# A nanobody against the molybdopterin synthase sulfur carrier subunit

Target, the molybdopterin synthase sulfur carrier subunit from Bacteroidota: MIIKVLLFGVLAEKAGKEELKIENISSLDELNKHINDKYPSFKNIQFRFSVNRILISGNKKLKEGDEVAMLPPFAGG

Starting nanobody, numbered sequentially along the chain: EVQLVESGGGLVQPGGSLRLSCAASGRTISRYNVGWFRQAPGQEREFVALIFALIDVADYSDSAKGRFTISRDNAKNTVYLQMNSLKPEDTGVYFCAARGRSSVSEKYWGQGTQVTVSS

All structures and binding effects described here are computed rather than measured.

## Candidate 1: L50F, A58L, V104L

In the binder's CDR2, L50 rests against target F74 and A58 grazes target L55. In CDR3, V104 contacts target V10 and G77, and its backbone hydrogen-bonds to target E13.

With L50F, A58L and V104L, predicted binding is greatly weakened relative to the starting sequence, which remains the parent sequence. F50 keeps its partner, and L104 lies against target G9, V10 and E13, but binder F52 loses target P72. All three side chains grow, so crowding is plausible.

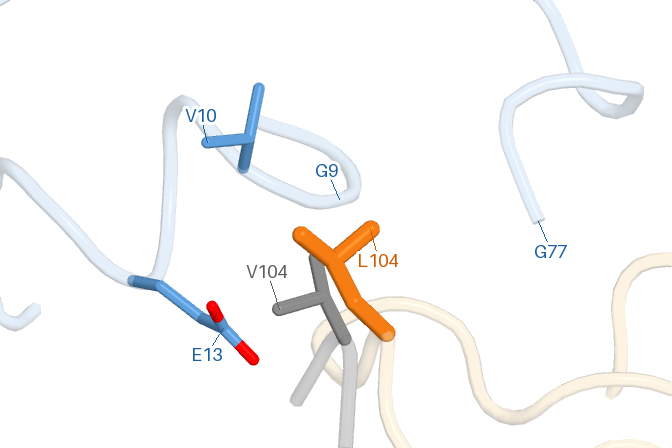
V104L beside target G9, V10, E13 and G77, with the old side chain gray, the new one orange and target residues blue. In every panel, a dashed line is a polar contact in that particular model; the discussion ignores those that don't recur across predictions.

## Candidate 2: F52Y, R99E

Binder F52, in CDR2, sits against target F8, L71 and P72. R99, in CDR3, leans on target F74 and hydrogen-bonds to its backbone.

If the binder acquires F52Y and R99E, the complex is predicted to be more stable, and this becomes the parent sequence. Y52 still meets target F8 and L71 and adds hydrogen bonds to the backbone of L71 and P72. E99 stays against target F74 while bonding to the backbone of A75. Tyrosine's hydroxyl probably suits a greasy patch edged by exposed backbone, though either mutation could supply the gain.

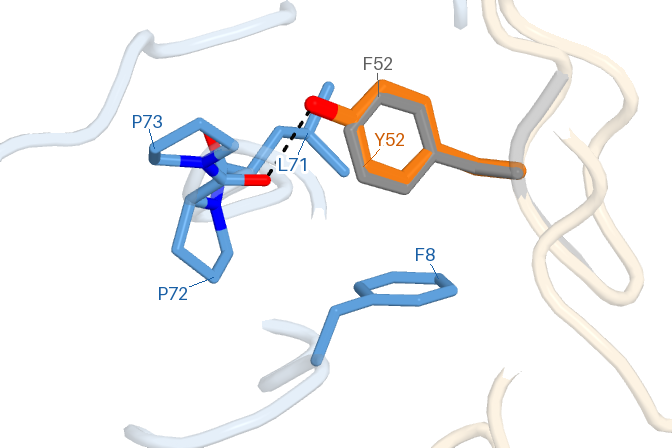
F52Y with target F8, L71, P72 and P73.

## Candidate 3: Y52E, V57D, D59L

Along CDR2, Y52 covers target F8 and L71, V57 lies against target R53, L55 and L71, and D59 forms a salt bridge with target R48.

The Y52E, V57D, D59L variant is predicted to be a far worse binder than the parent sequence and is dropped. It has no reliable docked position. The likely trouble is that charges replace hydrophobic contacts while the acid facing target R48 disappears.

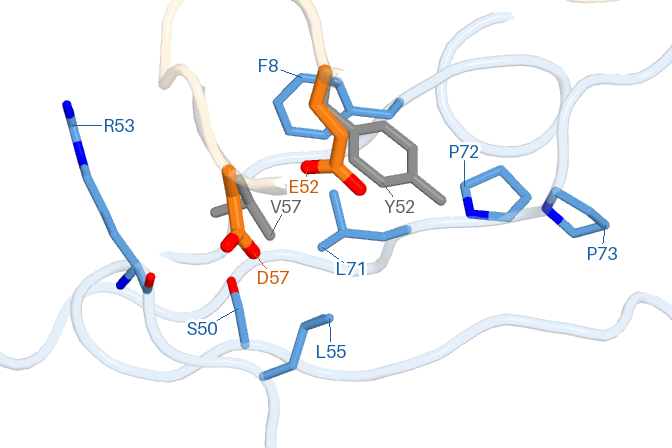
V57D and Y52E, laid onto the parent sequence's pose, near target F8, R53, L55 and L71.

## Candidate 4: I55E, S103N, V104Q

Binder I55, in CDR2, contacts target F8 and R53. In CDR3, S103 skims target E13, and V104 now touches target G9, V10 and A75.

Carrying I55E, S103N and V104Q, the binder is expected to bind much more weakly, so the parent sequence stays. N103 and Q104 keep the old partners. E55 gains a salt bridge to target R53 but also approaches target E67. Repulsion there, and the cost of burying charge beside target F8, may outweigh the new pairing.

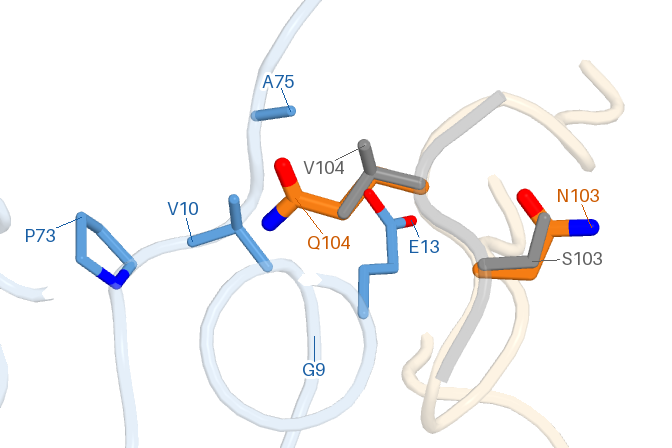
V104Q and S103N near target G9, V10, E13 and A75.

## Candidate 5: D59E, A98K

Binder D59 pairs with target R48 and rests against target L55. A98, in CDR3, only brushes target F74.

For D59E with A98K, the prediction is much weaker binding, and neither is kept. E59 preserves the salt bridge, but the nanobody shifts: binder Y52 and I55 both leave target F8, and Y52 loses its bond to target P72. Binder R31 reaches target F8 and E18, apparently without compensating. Either longer side chain could be displacing the binder.

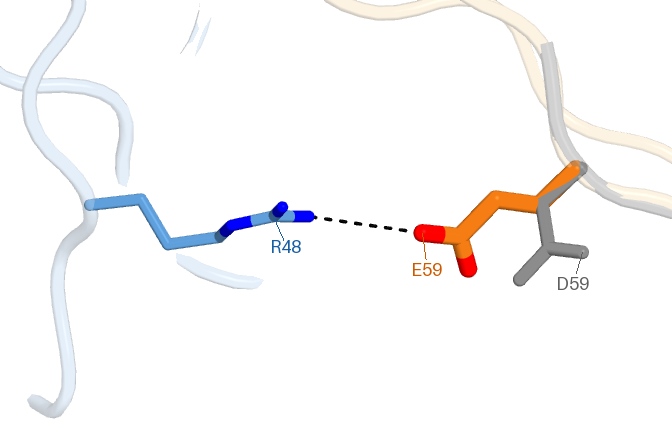
D59E and target R48, with the old binder laid onto the new pose.

## Candidate 6: N33Q, S102G

Binder N33, in CDR1, lies at the fringe of target F8, G9 and F74. S102, in CDR3, touches and hydrogen-bonds to target E18.

With N33Q and S102G, the complex is computed to be about as stable as before, and the parent sequence is retained. Q33 remains peripheral, and G102 gives up the hydrogen bond. That bond seems dispensable, perhaps because binder R101 also holds target E18.

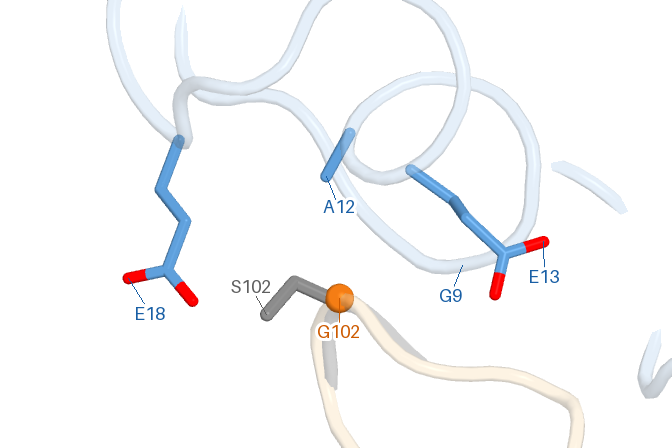
S102G near target G9, A12, E13 and E18.

## Candidate 7: A53E, R101I

Binder A53, in CDR2, grazes target F8. R101, in CDR3, lies against target F8 and E18, forms a salt bridge with E18, and hydrogen-bonds to the backbone of target L7, G9 and E18.

The A53E, R101I variant is modelled as a far poorer binder and is discarded. E53 stays marginal. I101 keeps the contact with target F8 and the backbone-to-backbone bond with G9, but loses the rest. Isoleucine cannot replace arginine's charged, hydrogen-bonding tip, which probably explains much of the decline.

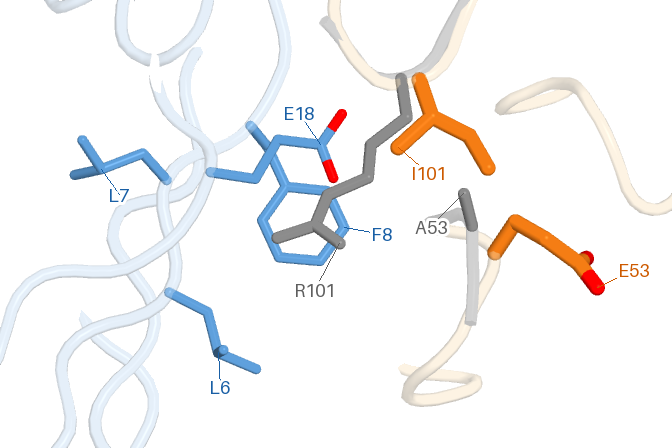
R101I and A53E with target L6, L7, F8 and E18.

## Candidate 8: E99I, S102R

Binder E99 touches target F74 and bonds to the backbone of target A75, while S102 bonds to target E18.

With E99I and S102R, the binder is predicted to bind far more weakly, leaving the parent sequence in place. R102 reaches target A12, G16 and E18, bonding to the G16 backbone. I99 keeps target F74 but loses the bond to A75, and binder V104 also loses A75. A loosened hold on the target's C-terminal tail may be responsible.

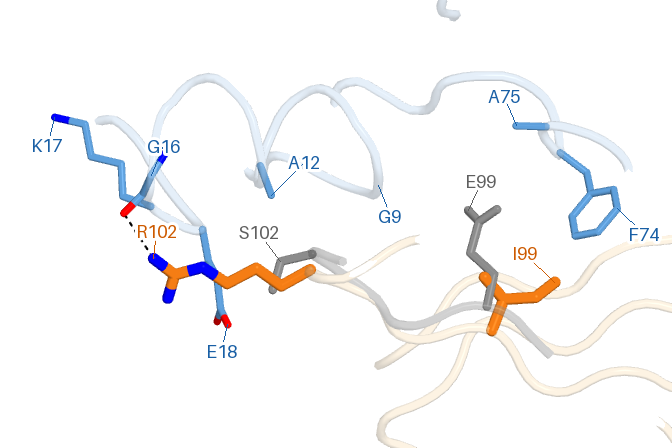
S102R and E99I with target A12, G16, E18, F74 and A75.

## Candidate 9: L54P, S103R, K107V

Binder L54, in CDR2, has only slight contact with target R53, as S103 does with target E13. K107, in CDR3, lies against target F74.

Under L54P, S103R and K107V, predicted binding improves, and all three enter the parent sequence. V107 keeps target F74, while P54 and R103 remain peripheral. The new contacts arise elsewhere: binder R31 pairs with target E18, E99 bonds to the backbone of target G76, and W109 meets target G77. Valine may suit the aromatic ring better than lysine, and proline may stiffen CDR2, but their contributions cannot be separated.

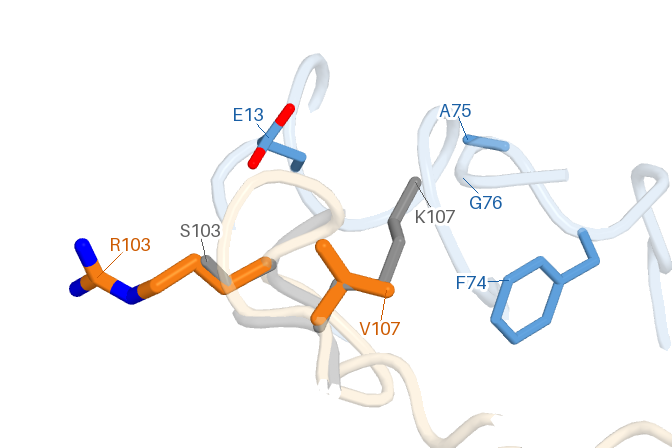
K107V and S103R near target E13, F74, A75 and G76.

## Candidate 10: Y52F, P54L, E99Q

Binder Y52 hydrogen-bonds to the backbone of target P72, P54 skims target F8, and E99 bonds to the backbone of target A75 and G76.

Given Y52F, P54L and E99Q, the complex is expected to be less stable, so the parent sequence stands. F52 still covers target F8 and L71 but lacks the hydroxyl for P72. Q99 keeps the bond to target A75 and loses G76, while L54 stays marginal. The bridge from binder R31 to target E18 also goes. These lost polar contacts plausibly account for the decline.

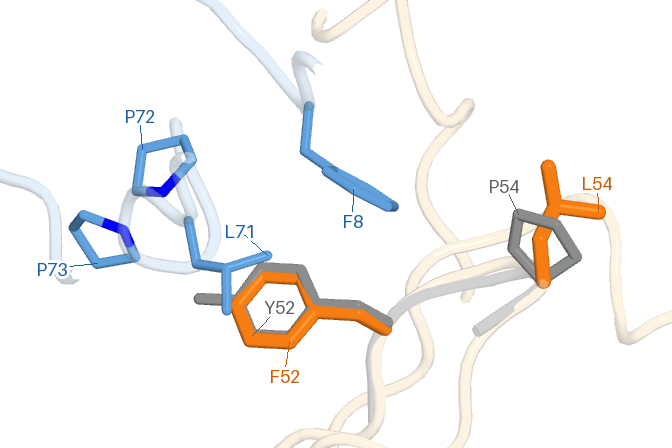
Y52F and P54L with target F8, L71, P72 and P73.

## Candidate 11: A53G, S105A

Binder A53 makes only glancing contact with target F8, and S105, in CDR3, with target E13.

The A53G, S105A variant is predicted to be about as good a binder as the parent sequence and is not adopted. Both positions stay at the margin, and binder V107 picks up target G76. Trimming these side chains probably removes little that matters.

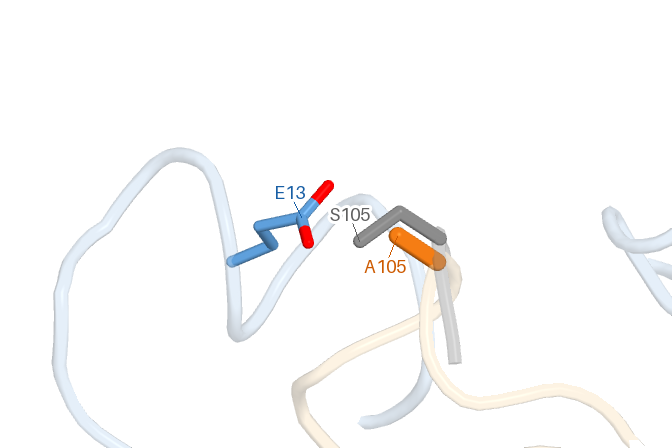
S105A beside target E13.

## Candidate 12: Y52F, R101H, V104Y

Binder Y52 bonds to target P72, R101 engages target L7, F8, G9 and E18, and V104 sits against target G9, V10 and A75.

With Y52F, R101H and V104Y, the binder is computed to bind far more weakly and is set aside. F52 retains only target L71, H101 only target F8, and Y104 finds no lasting partner. Histidine probably lacks the reach and charge for target E18, and tyrosine may be too large for valine's place.

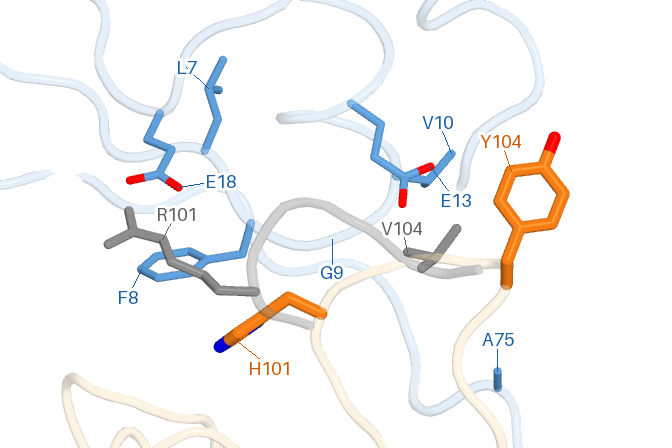
R101H and V104Y with target F8, G9, V10, E13 and E18.

## Candidate 13: D59F, E99R, V107Y

Binder D59 pairs with target R48. E99 and V107 both touch target F74, with E99 also bonding to the tail's backbone.

For D59F, E99R and V107Y, predicted binding falls sharply, and the parent sequence is kept. No dependable pose emerges. Phenylalanine cannot form the salt bridge, and tyrosine may crowd target F74. The starting nanobody docks with R99, so that residue alone is unlikely to explain the lost pose.

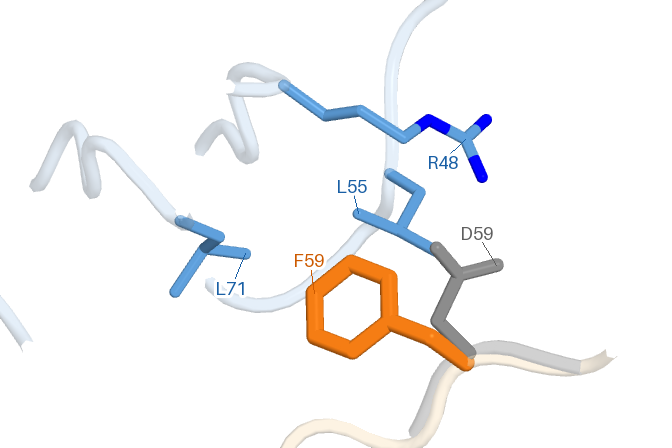
D59F, laid onto the parent sequence's pose, near target R48, L55 and L71.

## Candidate 14: Y52D, A97V, S105F

Binder Y52 covers target F8 and L71. In CDR3, A97 abuts target F74 and S105 grazes target E13.

Should the binder acquire Y52D, A97V and S105F, the modelled complex is far less stable, so none is carried forward. Its geometry is too uncertain to assign contacts. As in candidate 3, an acid replaces the ring at binder position 52, probably a poor match for this hydrophobic patch, though added bulk elsewhere may contribute.

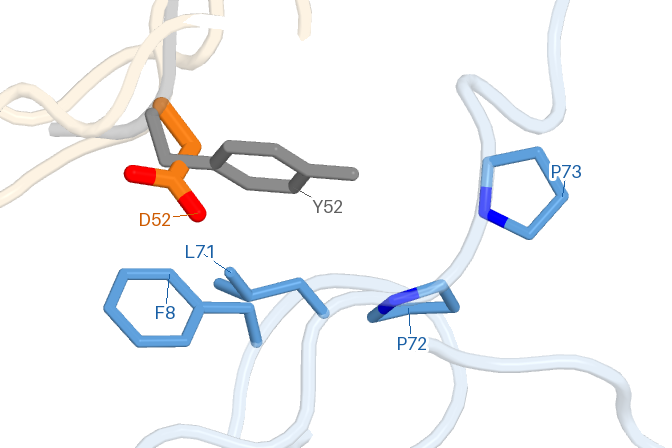
Y52D, laid onto the parent sequence's pose, near target F8, L71, P72 and P73.

## Candidate 15: I55K, A58L, E99D

Binder I55 contacts target F8 and R53, A58 brushes target L55, and E99 bonds to target A75 and G76.

The I55K, A58L, E99D variant is expected to be a much worse binder, and the parent sequence continues. The prediction settles on no convincing arrangement. Lysine would bring positive charge near target R53, and aspartate may be too short to reach the tail's backbone.

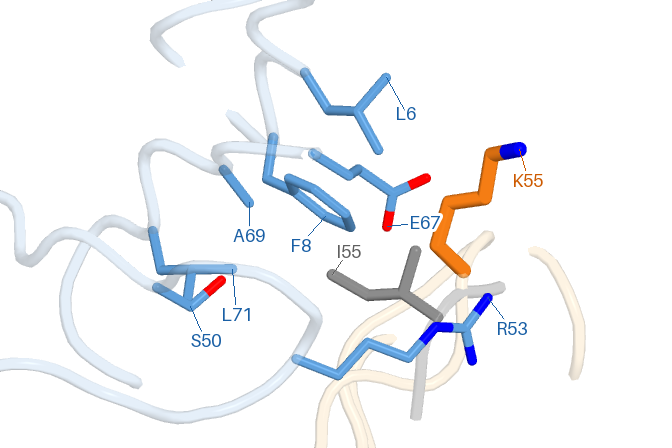
I55K with target L6, F8, R53, E67 and L71.

## Candidate 16: R31T, Y52W, E99Q

Binder R31, in CDR1, forms a salt bridge with target E18. Y52 bonds to the backbone of target P72, and E99 to that of target A75 and G76.

With R31T, Y52W and E99Q, the binder is predicted to bind much more weakly and is not retained. T31 has no consistent contact. W52 still covers target F8 and L71, and Q99 still touches target F74, but their hydrogen bonds vanish. Keeping the nonpolar contacts appears insufficient without the polar ones.

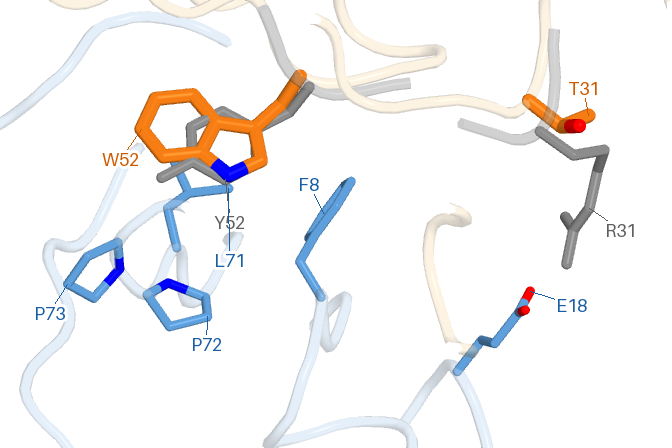
Y52W and R31T with target F8, E18, L71, P72 and P73.

## Candidate 17: R31K, I55V, E99R

Binder R31 pairs with target E18, I55 leans on target F8 and R53, and E99 holds the target's tail.

For R31K, I55V and E99R, computed binding is greatly weakened, and the parent sequence is unchanged. No trustworthy pose is available to explain why. The first two mutations are conservative, so suspicion falls on the charge reversal at binder position 99, without isolating it.

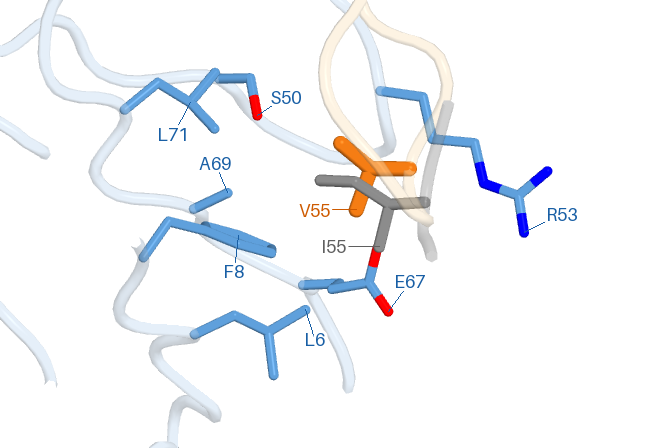
I55V with target L6, F8, R53 and L71.

## Candidate 18: N33T, L50I, A53L

Binder N33 skirts target F8, G9 and F74, L50 rests against target F74, and A53 grazes target F8.

With N33T, L50I and A53L, the complex is predicted to be more stable, and all three are kept. I50 stays against target F74, while T33 and L53 remain peripheral. Binder I55 gains target L6, and V57 gains target S50. CDR2 may be settling more snugly, although the mutated residues' own contacts do not explain the gain.

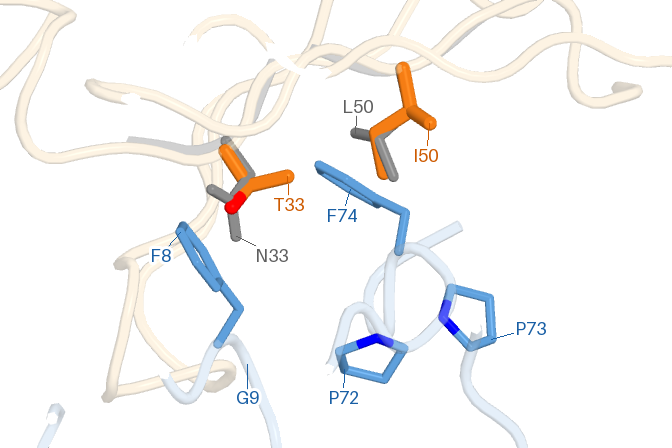
L50I and N33T with target F8, G9, P72, P73 and F74.

## The resulting nanobody

Candidate 18 is the best design overall, carrying N33T, L50I, F52Y, A53L, L54P, R99E, S103R and K107V. It is predicted to bind far better than the starting nanobody, and its interface is modelled with confidence.

Final sequence: EVQLVESGGGLVQPGGSLRLSCAASGRTISRYTVGWFRQAPGQEREFVAIIYLPIDVADYSDSAKGRFTISRDNAKNTVYLQMNSLKPEDTGVYFCAAEGRSRVSEVYWGQGTQVTVSS

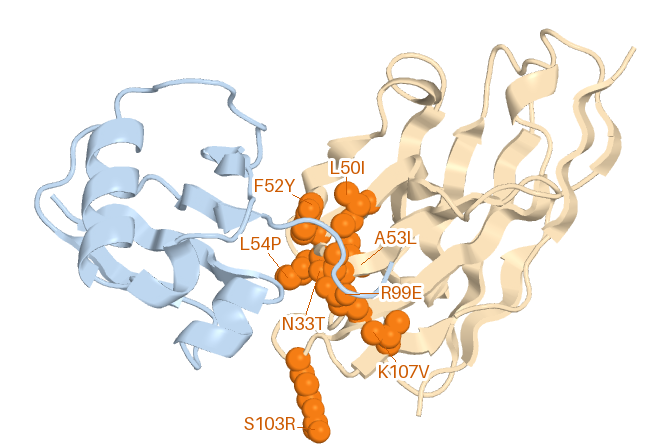
The whole final complex, with the target pale blue, the binder pale orange and side chains that differ from the start as orange spheres.

## What this target wants from a binder

The predictions favor enclosing target F74 with binder framework residue F37 and the compact nonpolar side chains I50, A97 and V107. Beside them, glutamate is preferred at binder position 99, where it hydrogen-bonds to the backbone of target A75 and G76.

On the patch around target F8 and L71, they favor tyrosine at binder position 52, combining an aromatic ring with a bond to the backbone of target P72. Binder I55 and V57 extend the hydrophobic cover toward target L6 and L55.

Charge is favored where it has a well-placed partner: binder D59 with target R48, and binder R101 with target E18 and the nearby backbone. Valine suits binder position 104, against target G9, V10 and A75. Binder positions 33, 53, 102 and 105 appear more tolerant.

The predictions disfavor charges at binder positions 52, 55 and 57, larger residues at 104, and replacement of D59, E99 or R101. Because every candidate combines mutations, these preferences are inferences from groups of changes.